# Tuning a nanobody against a bacterial monooxygenase

The target is an antibiotic biosynthesis monooxygenase from Rhodobacterales, possibly a single domain of it: MYARITPYKMKPGSKDAAMKIMDKLKDQIMALPGQHSFLNVLDDKAGSGYVVSTTELSETSPETAEKIKGLWANFASYIEGQPQAHSFEVLADWKR

The starting binder is a 125-residue nanobody: QVQLVESGGGVVQPGRSLRLSCAASGSVSSIVNMGWYRQAPGKQRELVASITSGIGLTNYADSVKGRFTISRDNSKNTMYLQMNSLKPEDTAVYYCYAVTLVSLGPDSFRFRHYWGQGTQVTVSS

Computed backbone of the complex, before any changes:
Amino acid sequence: MYARITPYKMKPGSKDAAMKIMDKLKDQIMALPGQHSFLNVLDDKAGSGYVVSTTELSETSPETAEKIKGLWANFASYIEGQPQAHSFEVLADWKR
Amino acid sequence: QVQLVESGGGVVQPGRSLRLSCAASGSVSSIVNMGWYRQAPGKQRELVASITSGIGLTNYADSVKGRFTISRDNSKNTMYLQMNSLKPEDTAVYYCYAVTLVSLGPDSFRFRHYWGQGTQVTVSS
């Protein structure tokens, strides 16, 4: 199991708008090749967040990378800076 | 490079309607989002409405929700803002904007913003 983690900045106070967009994208996000779980966390006051996606695939294909950027494009009015994804191996994933 | 030209502004009485148009030209295939900002005298510029290129997702400021409708004609690369039930508080310069996605590699990107010159909307008796 692998994780793709993307730190991002968003205009402070954009939480409600972002959640409405997220609701419409759930099926596309969960249909990505190898997609296992998806977590998006935000400090709305600071405008700082992380997307944490877990996948069965050790690498993201160029095609999937372009699909992921297409999903981010829906947040274009709210996202600031240059989001950069980083890849990790999952060492533990404990749920109740 | 994207160029944006607004039209359709004017002076109207309260309760009337206007339709703004924004024609896009240049590198229009890279546009991922378009929308409208407005700026009233003495106030900060605010987002009015936006629409994405892909799934056509729309967002509106609370102050215009239910009265304004954003739409897009992809065949003409033109975006519209239908403004109904206009109020004196809607008086502002309305700016069309567009956003392009710039890939910085498989794992990174940024957005670029482009602006029109603005069109005046005045709502007064």
């Amino acid at each position: 199991m692998y994780a793709r983690i993307t730190p991002y900045k968003m205009k402070p106070g954009s939480k409600d708008a972002a959640m409405k967009i997220m609701d419409k994208l759930k099926d596309q996000i969960m249909a990505l090749p190898g997609q296992h779980s998806f977590l998006n966390v935000l400090d709305d006051k600071a405008g700082s967040g992380y997307v944490v996606s877990t996948t069965e695939l050790s690498e993201t294909s160029p095609e999937t990378a372009e699909k992921i950027k297409g999903l981010w494009a829906n947040f274009a009015s709210y996202i600031e800076g240059q989001p950069q994804a980083h890849s990790f191996e999952v060492l533990a994933d404990w749920k109740r | 490079q994207v160029q944006l030209v607004e039209s359709g502004g004017g002076v109207v009485q309260p309760g009337r309607s206007l339709r703004l148009s924004c024609a896009a030209s240049g590198s229009v295939s890279s546009i991922v989002n378009m929308g409208w900002y407005r700026q009233a005298p003495g106030k900060q510029r605010e987002l009015v409405a936006s629409i994405t290129s892909g799934i056509g997702l729309t967002n509106y400021a609370d102050s215009v929700k239910g009265r304004f409708t954003i739409s897009r004609d992809n065949s003409k690369n033109t975006m519209y803002l239908q403004m109904n039930s206009l109020k004196p508080e809607d008086t502002a310069v309305y700016y069309c904007y567009a956003v392009t996605l710039v890939s910085l590699g498989p794992d990174s990107f940024r957005f670029r913003h482009y602006w029109g010159q603005g069109t005046q909307v005045t709502v007064s008796s």

The site spans helical surfaces around target I21 and K69 to N74, a loop stretch from A76 to A85, and R4 on a strand. Both chains are numbered sequentially, without an antibody numbering scheme. Every structure and binding outcome here is computed, and nothing has been measured.

Each mutant is built on the best design so far, called the parent.

## 1. N59A/S103T/F109W

Q: N59 in CDR2 grazes target Y78. In CDR3, S103 hydrogen-bonds to target K69, and F109 rests against K69, W72 and P83. Following N59A/S103T/F109W, how does predicted binding compare with the parent's?

A: It is far worse, so the parent stays. W109 adds target I68 and a backbone bond to P83, but binder residues 103, 105 and 108 lose their hydrogen bonds. The larger ring may displace the loop, though no single replacement can be blamed.

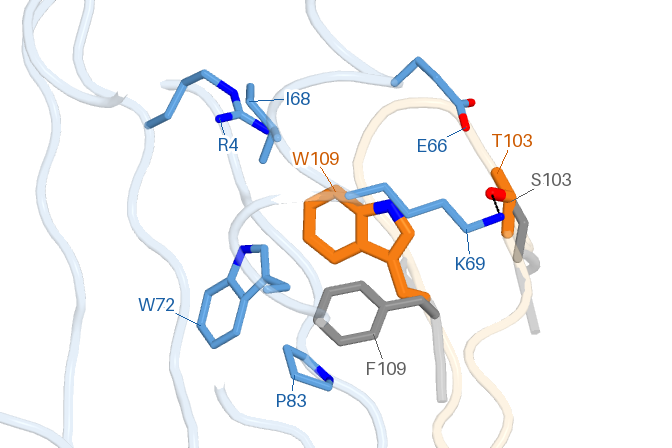
F109W and S103T near target I68, K69, W72 and P83, with old side chains gray, new ones orange and target residues blue. The close-ups each come from a single predicted structure, whose polar contacts are dashed; some don't hold up in repeat predictions, and the text doesn't count them.

## 2. R110I

Q: R110 in CDR3 lies against target Q82. Does R110I give the target a stronger predicted partner?

A: No, an equivalent one, and it is not kept. Isoleucine only brushes target G81, while binder S108 gains a hydrogen bond to Q82, perhaps offsetting the lost packing.

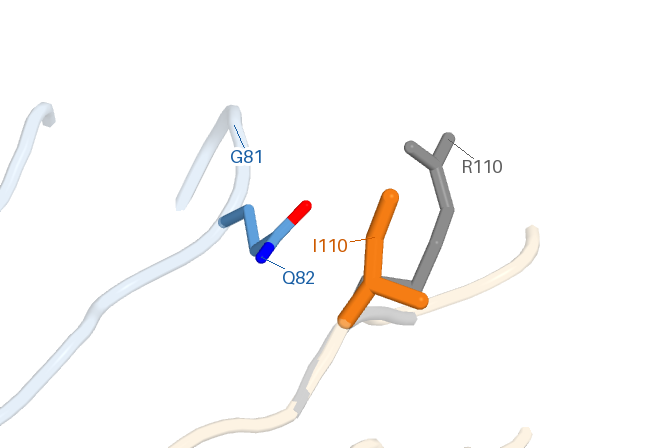
R110I beside target G81 and Q82.

## 3. Y97S

Q: Y97, at the base of CDR3, hydrogen-bonds to target S77. Does Y97S improve or worsen modelled binding?

A: It improves it, and this mutant becomes the parent. Serine makes no lasting contact with the target, so the contacts do not explain the gain. The tyrosine's hydrogen bond appears dispensable.

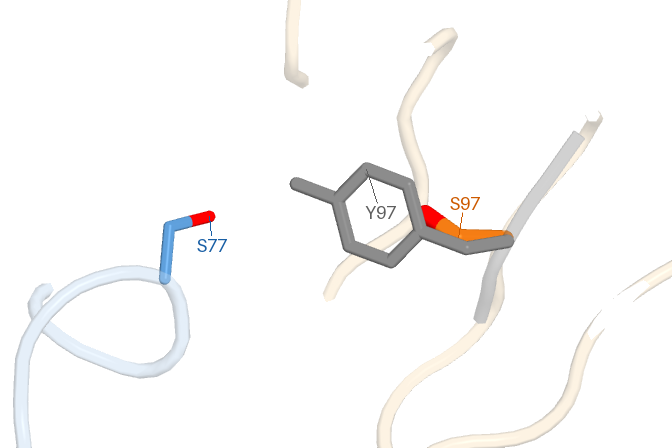
Y97S with target S77.

## 4. V99A

Q: V99 in CDR3 sits against target A76. After V99A, how does the binder compare with its parent?

A: It is predicted to bind better, and V99A is carried forward. Alanine only skims target A76. Removing valine's branches may let the surrounding surfaces settle together more comfortably.

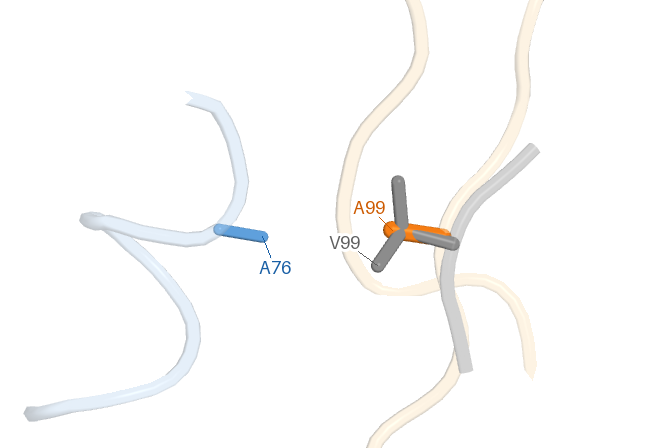
V99A next to target A76.

## 5. S108T

Q: S108 in CDR3 hydrogen-bonds to the backbone of target P83 and contacts Q84. Is S108T expected to make a stronger partner?

A: No, a comparable one, so serine stays. Threonine lies against target Q82 and Q84 but gives up the hydrogen bond, plausibly an even trade.

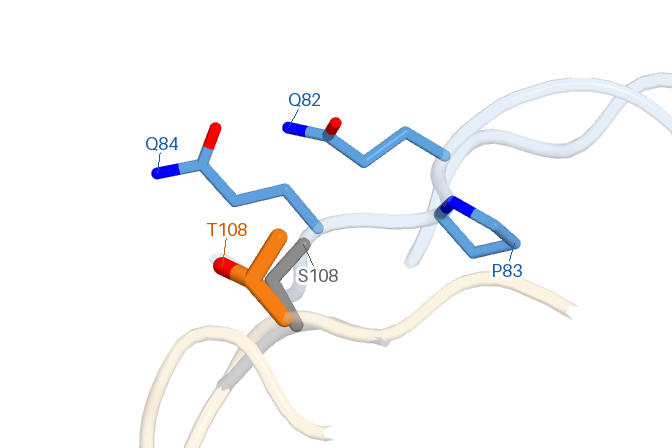
S108T alongside target Q82, P83 and Q84.

## 6. G54A

Q: G54 in CDR2 has no consistent contact with the target. Does G54A help or hurt predicted binding?

A: Neither; it looks neutral and is set aside. Alanine lightly touches target N74, and binder F111 picks up target F75. There seems to be room for a methyl group, but little reward.

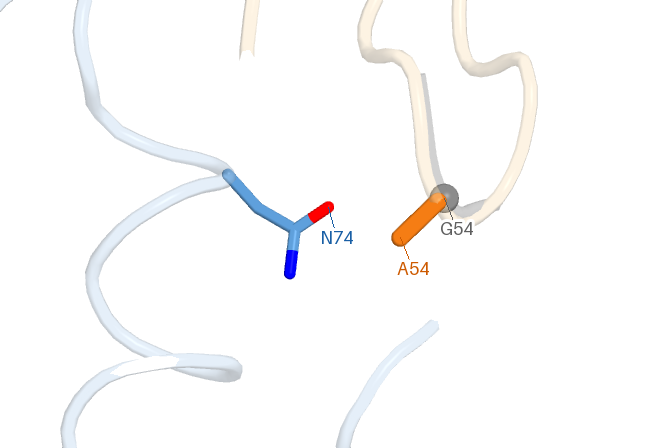
G54A near target N74.

## 7. L101E

Q: L101 in CDR3 leans on target K69 and A73. How does binding compare following L101E?

A: It is predicted to be worse, and leucine stays. Glutamate keeps contact with target K69, without a salt bridge, and loses A73. New hydrogen bonds from binder N33 and T52 do not compensate. This spot probably prefers a nonpolar group, since partly burying a charge is costly even beside a lysine.

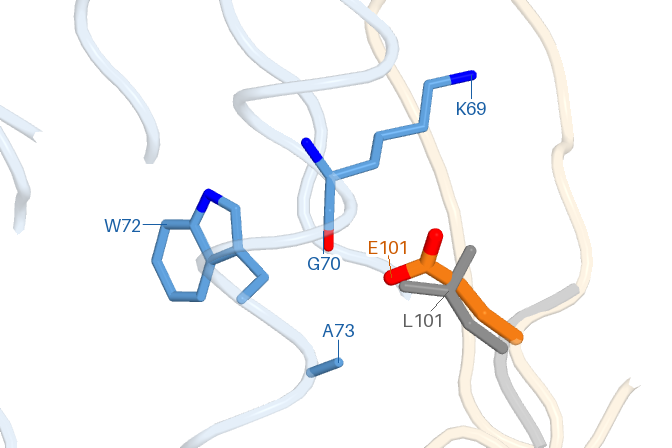
L101E among target K69, G70, W72 and A73.

## 8. N59K/L101H/S103N

Q: Binder N59 skims target A17, K20, I21 and Y78, L101 contacts K69 and A73, and S103 hydrogen-bonds to K69. Does N59K/L101H/S103N make a stronger predicted partner?

A: No, a far weaker one, and it is dropped. The mutant cannot be placed reliably on the target, so its contacts are unknown. Putting a lysine near target K20 or losing the leucine could contribute, but the effects cannot be separated.

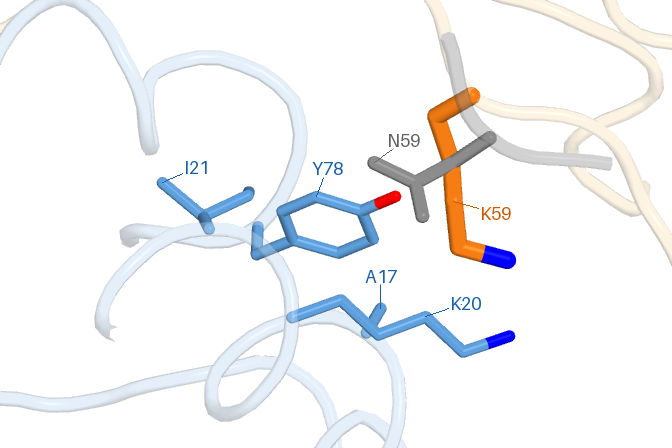
N59K with target A17, K20, I21 and Y78.

## 9. P106I

Q: P106 in CDR3 makes glancing contact with target R4, A65 and K69. Does P106I improve or worsen computed binding?

A: Neither, so proline remains. Isoleucine settles against target P62 and A65, while binder F109 loses its packing with K69. The gain and loss may cancel.

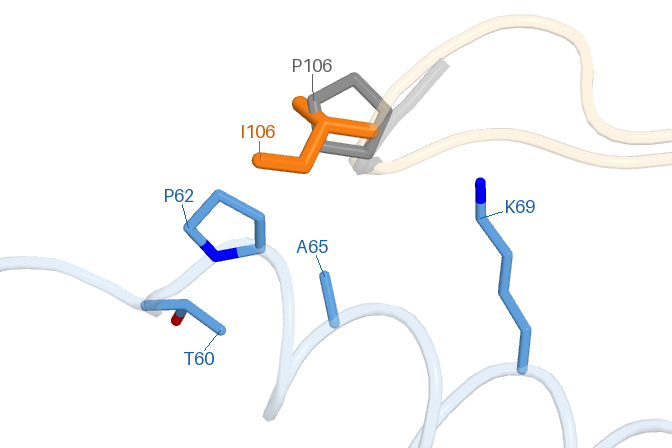
P106I near target P62, A65 and K69.

## 10. L101G

Q: Binder L101 covers target K69 and A73. Following L101G, how does the mutant compare with the parent?

A: Predicted binding is far worse, with no dependable bound arrangement, and the parent stands. Glycine removes the side chain and loosens the backbone. That may be why it costs more than glutamate, which still reaches target K69.

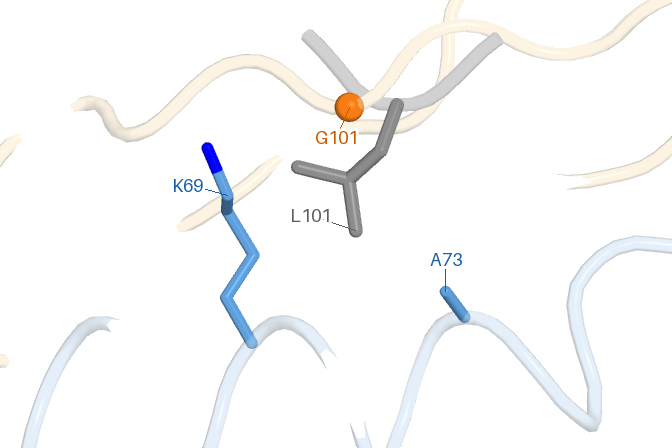
L101G with target K69 and A73.

## 11. T52A/S53I/G54A

Q: In CDR2, T52 rests on target N74, while S53 and G54 make no sustained contact. Does T52A/S53I/G54A give the target a stronger partner?

A: Yes, it is predicted to, and all three replacements enter the parent. A52 still meets target N74, A54 grazes it, and I53 has no steady partner. Binder F111 gains target F75, as it does with the neutral G54A alone. The benefit therefore probably involves position 52, position 53 or the combination, perhaps through loop shape.

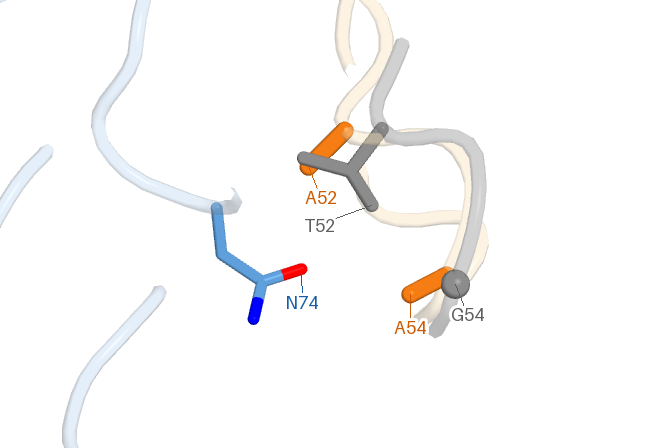
T52A and G54A around target N74.

## 12. N59M

Q: In this parent, binder N59 contacts target A17 and hydrogen-bonds to K20. Does N59M improve or worsen predicted binding?

A: It looks neutral and is not kept. Methionine lies along target A17 and K20, but the hydrogen bonds to K20 from binder N59 and the T58 backbone disappear. Binder K65 also comes near that like-charged lysine. Added packing may balance these polar costs.

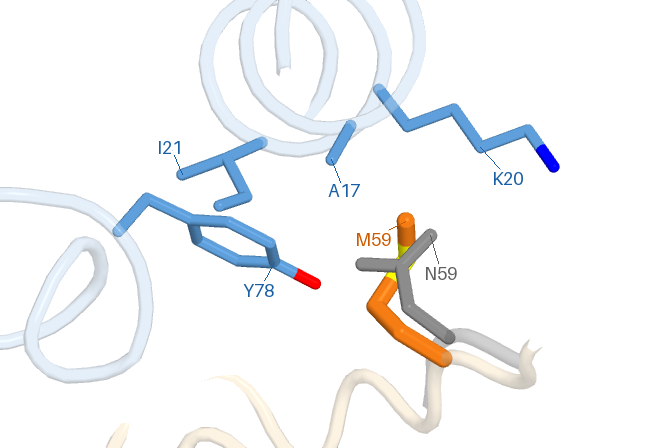
N59M among target A17, K20, I21 and Y78.

## 13. N33D/A52V/P106L

Q: N33 in CDR1 contacts target A76 and hydrogen-bonds to S77. Binder A52 meets target N74, and the P106 backbone bonds to target R4. How does modelled binding compare after N33D/A52V/P106L?

A: It is comparable, and the parent stays. D33 preserves the old contacts, V52 adds target I21, and L106 trades R4 for P62 and A65. Binder I55 shifts from target L25 and N74 to I21, and L57 loses target K24. Packing seems redistributed with no net gain.

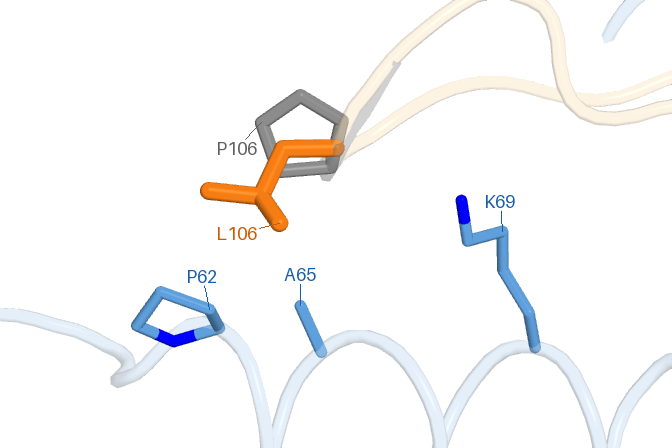
P106L beside target P62, A65 and K69.

## 14. D107E

Q: D107 in CDR3 forms a salt bridge with target R4 and meets A85 through packing and a backbone hydrogen bond. Is D107E expected to make a stronger partner?

A: No, an equivalent one, so aspartate stays. Glutamate keeps all these interactions, suggesting that the site accommodates either length of acidic side chain.

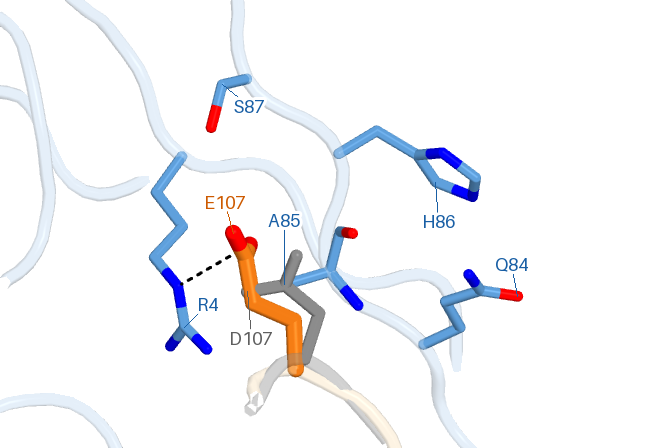
D107E with target R4 and Q84 to S87.

## 15. F109G

Q: Binder F109 nestles against target K69, W72 and P83, and their backbones hydrogen-bond at P83. Does F109G help or hurt predicted binding?

A: It hurts it greatly and is discarded. Glycine only brushes target K69. Binder L101 loses target A73, L104 loses Q82, and D107 loses its backbone bond to A85, although N59 gains target Y78. The ring likely both fills a hydrophobic patch and braces CDR3.

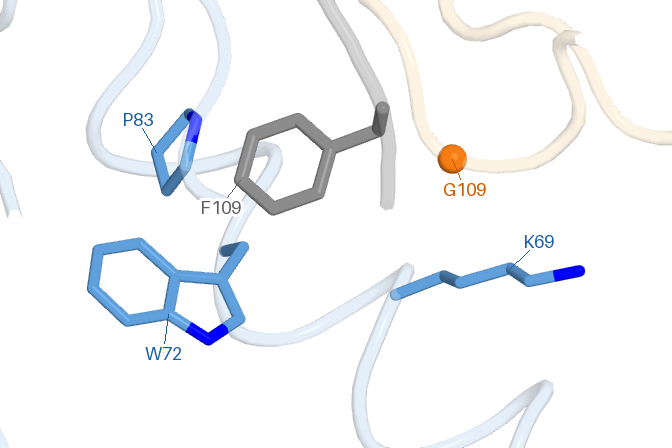
F109G with target K69, W72 and P83.

## 16. H113Y

Q: H113, near the end of CDR3, just reaches target A76. Following H113Y, how does the binder compare?

A: It is predicted to bind comparably, and histidine stays. Tyrosine hydrogen-bonds to the backbone of target A76 and I79. Such bonds replace others made with water, which may explain the lack of benefit.

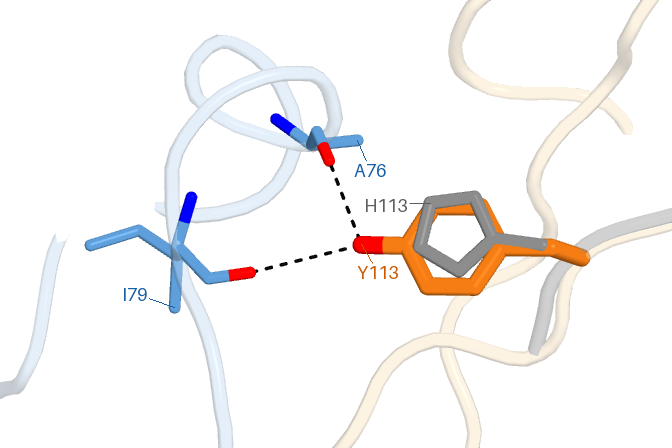
H113Y near target A76 and I79.

## 17. I55L/A99L/G105A

Q: I55 in CDR2 lies against target K24, L25 and N74. In CDR3, A99 grazes target A76, and the G105 backbone bonds to target K69. Does I55L/A99L/G105A make a stronger predicted partner?

A: No, a far weaker one with no trustworthy placement, so it is dropped. Crowding at position 99 would fit the gain from V99A, but altered packing at 55 or a restricted backbone at 105 could also be responsible.

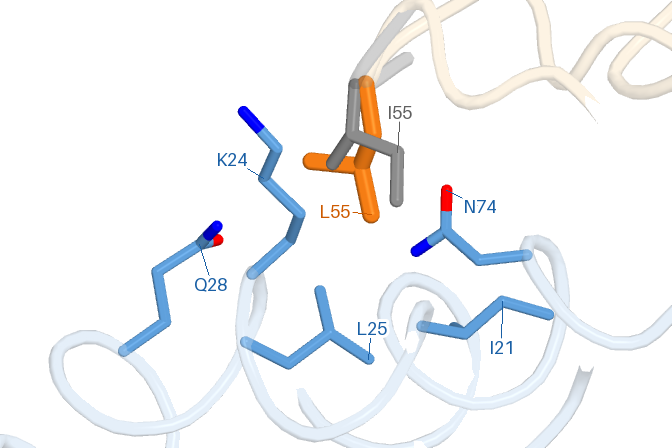
I55L, with the mutant overlaid on the parent's pose, near target I21, K24, L25, Q28 and N74.

## 18. P106L

Q: The backbone of binder P106 hydrogen-bonds to target R4. Does P106L alone improve or worsen computed binding?

A: Neither, and the parent is unchanged. Leucine gives up that bond and rests against target P62 and A65. As with isoleucine, the extra packing seems only to offset what is lost.

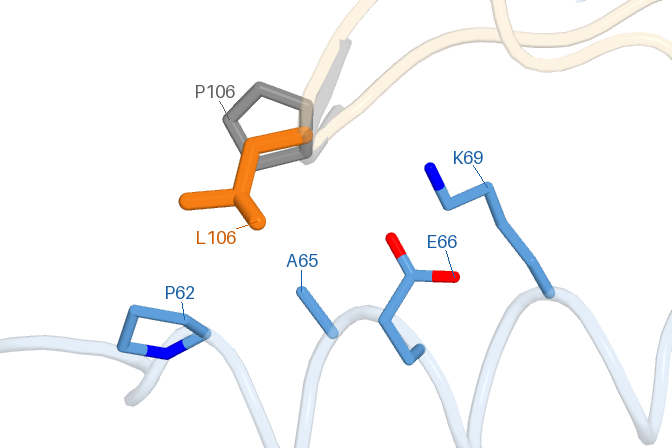
P106L near target P62, A65, E66 and K69.

## 19. F109V

Q: Binder F109 contacts target K69, W72 and P83, with a backbone bond to P83. How does binding compare following F109V?

A: It is predicted to be worse, so phenylalanine stays. Valine keeps target W72, P83 and the backbone bond but loses K69. Binder S108 lets go of target P83 and Q84, and F111 of F75, while D107 gains a backbone bond to target Q84. Valine probably fills part of the ring's space, consistent with a milder loss than glycine causes.

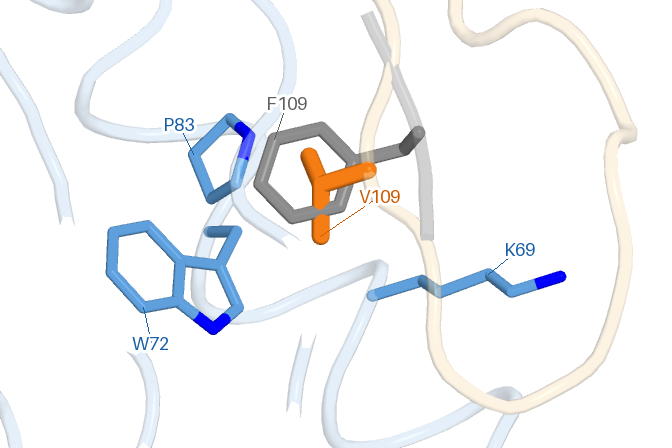
F109V with target K69, W72 and P83.

## The resulting design

The best design is mutant 11, which carries T52A/S53I/G54A/Y97S/V99A. It is predicted to bind far better than the start, with a confidently modelled interface.

Its sequence is: QVQLVESGGGVVQPGRSLRLSCAASGSVSSIVNMGWYRQAPGKQRELVASIAIAIGLTNYADSVKGRFTISRDNSKNTMYLQMNSLKPEDTAVYYCSAATLVSLGPDSFRFRHYWGQGTQVTVSS

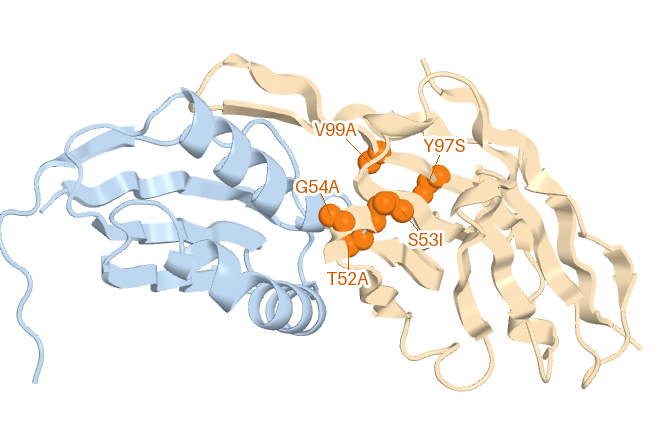
The whole final complex, with the target pale blue, the binder pale orange and side chains that differ from the start as orange spheres.

## What this target wants from a binder

The predictions favor hydrophobic anchors in CDR3: leucine at 101 against target K69 and A73, and phenylalanine at 109 against target K69, W72 and P83. Around them, binder S103 and G105 hydrogen-bond to target K69, either acid at 107 pairs with target R4, and F111 covers target A73, F75, A76 and I79. Binder N33 bonds to target S77, while the nonpolar I55 and L57 lie on the target helix around K24. Whether each of these supporting contacts is essential remains untested.

The predictions also favor small residues at binder positions 97 and 99, and A52, I53 and A54 as a set. Positions 106, 108, 110 and 113 tolerate the replacements tried, but new contacts there bring no clear gain. The changes to avoid are shrinking either anchor and putting an acid at 101. Tryptophan at 109, lysine at 59 and leucine at 99 deserve caution, though the evidence against them comes only from combined mutants.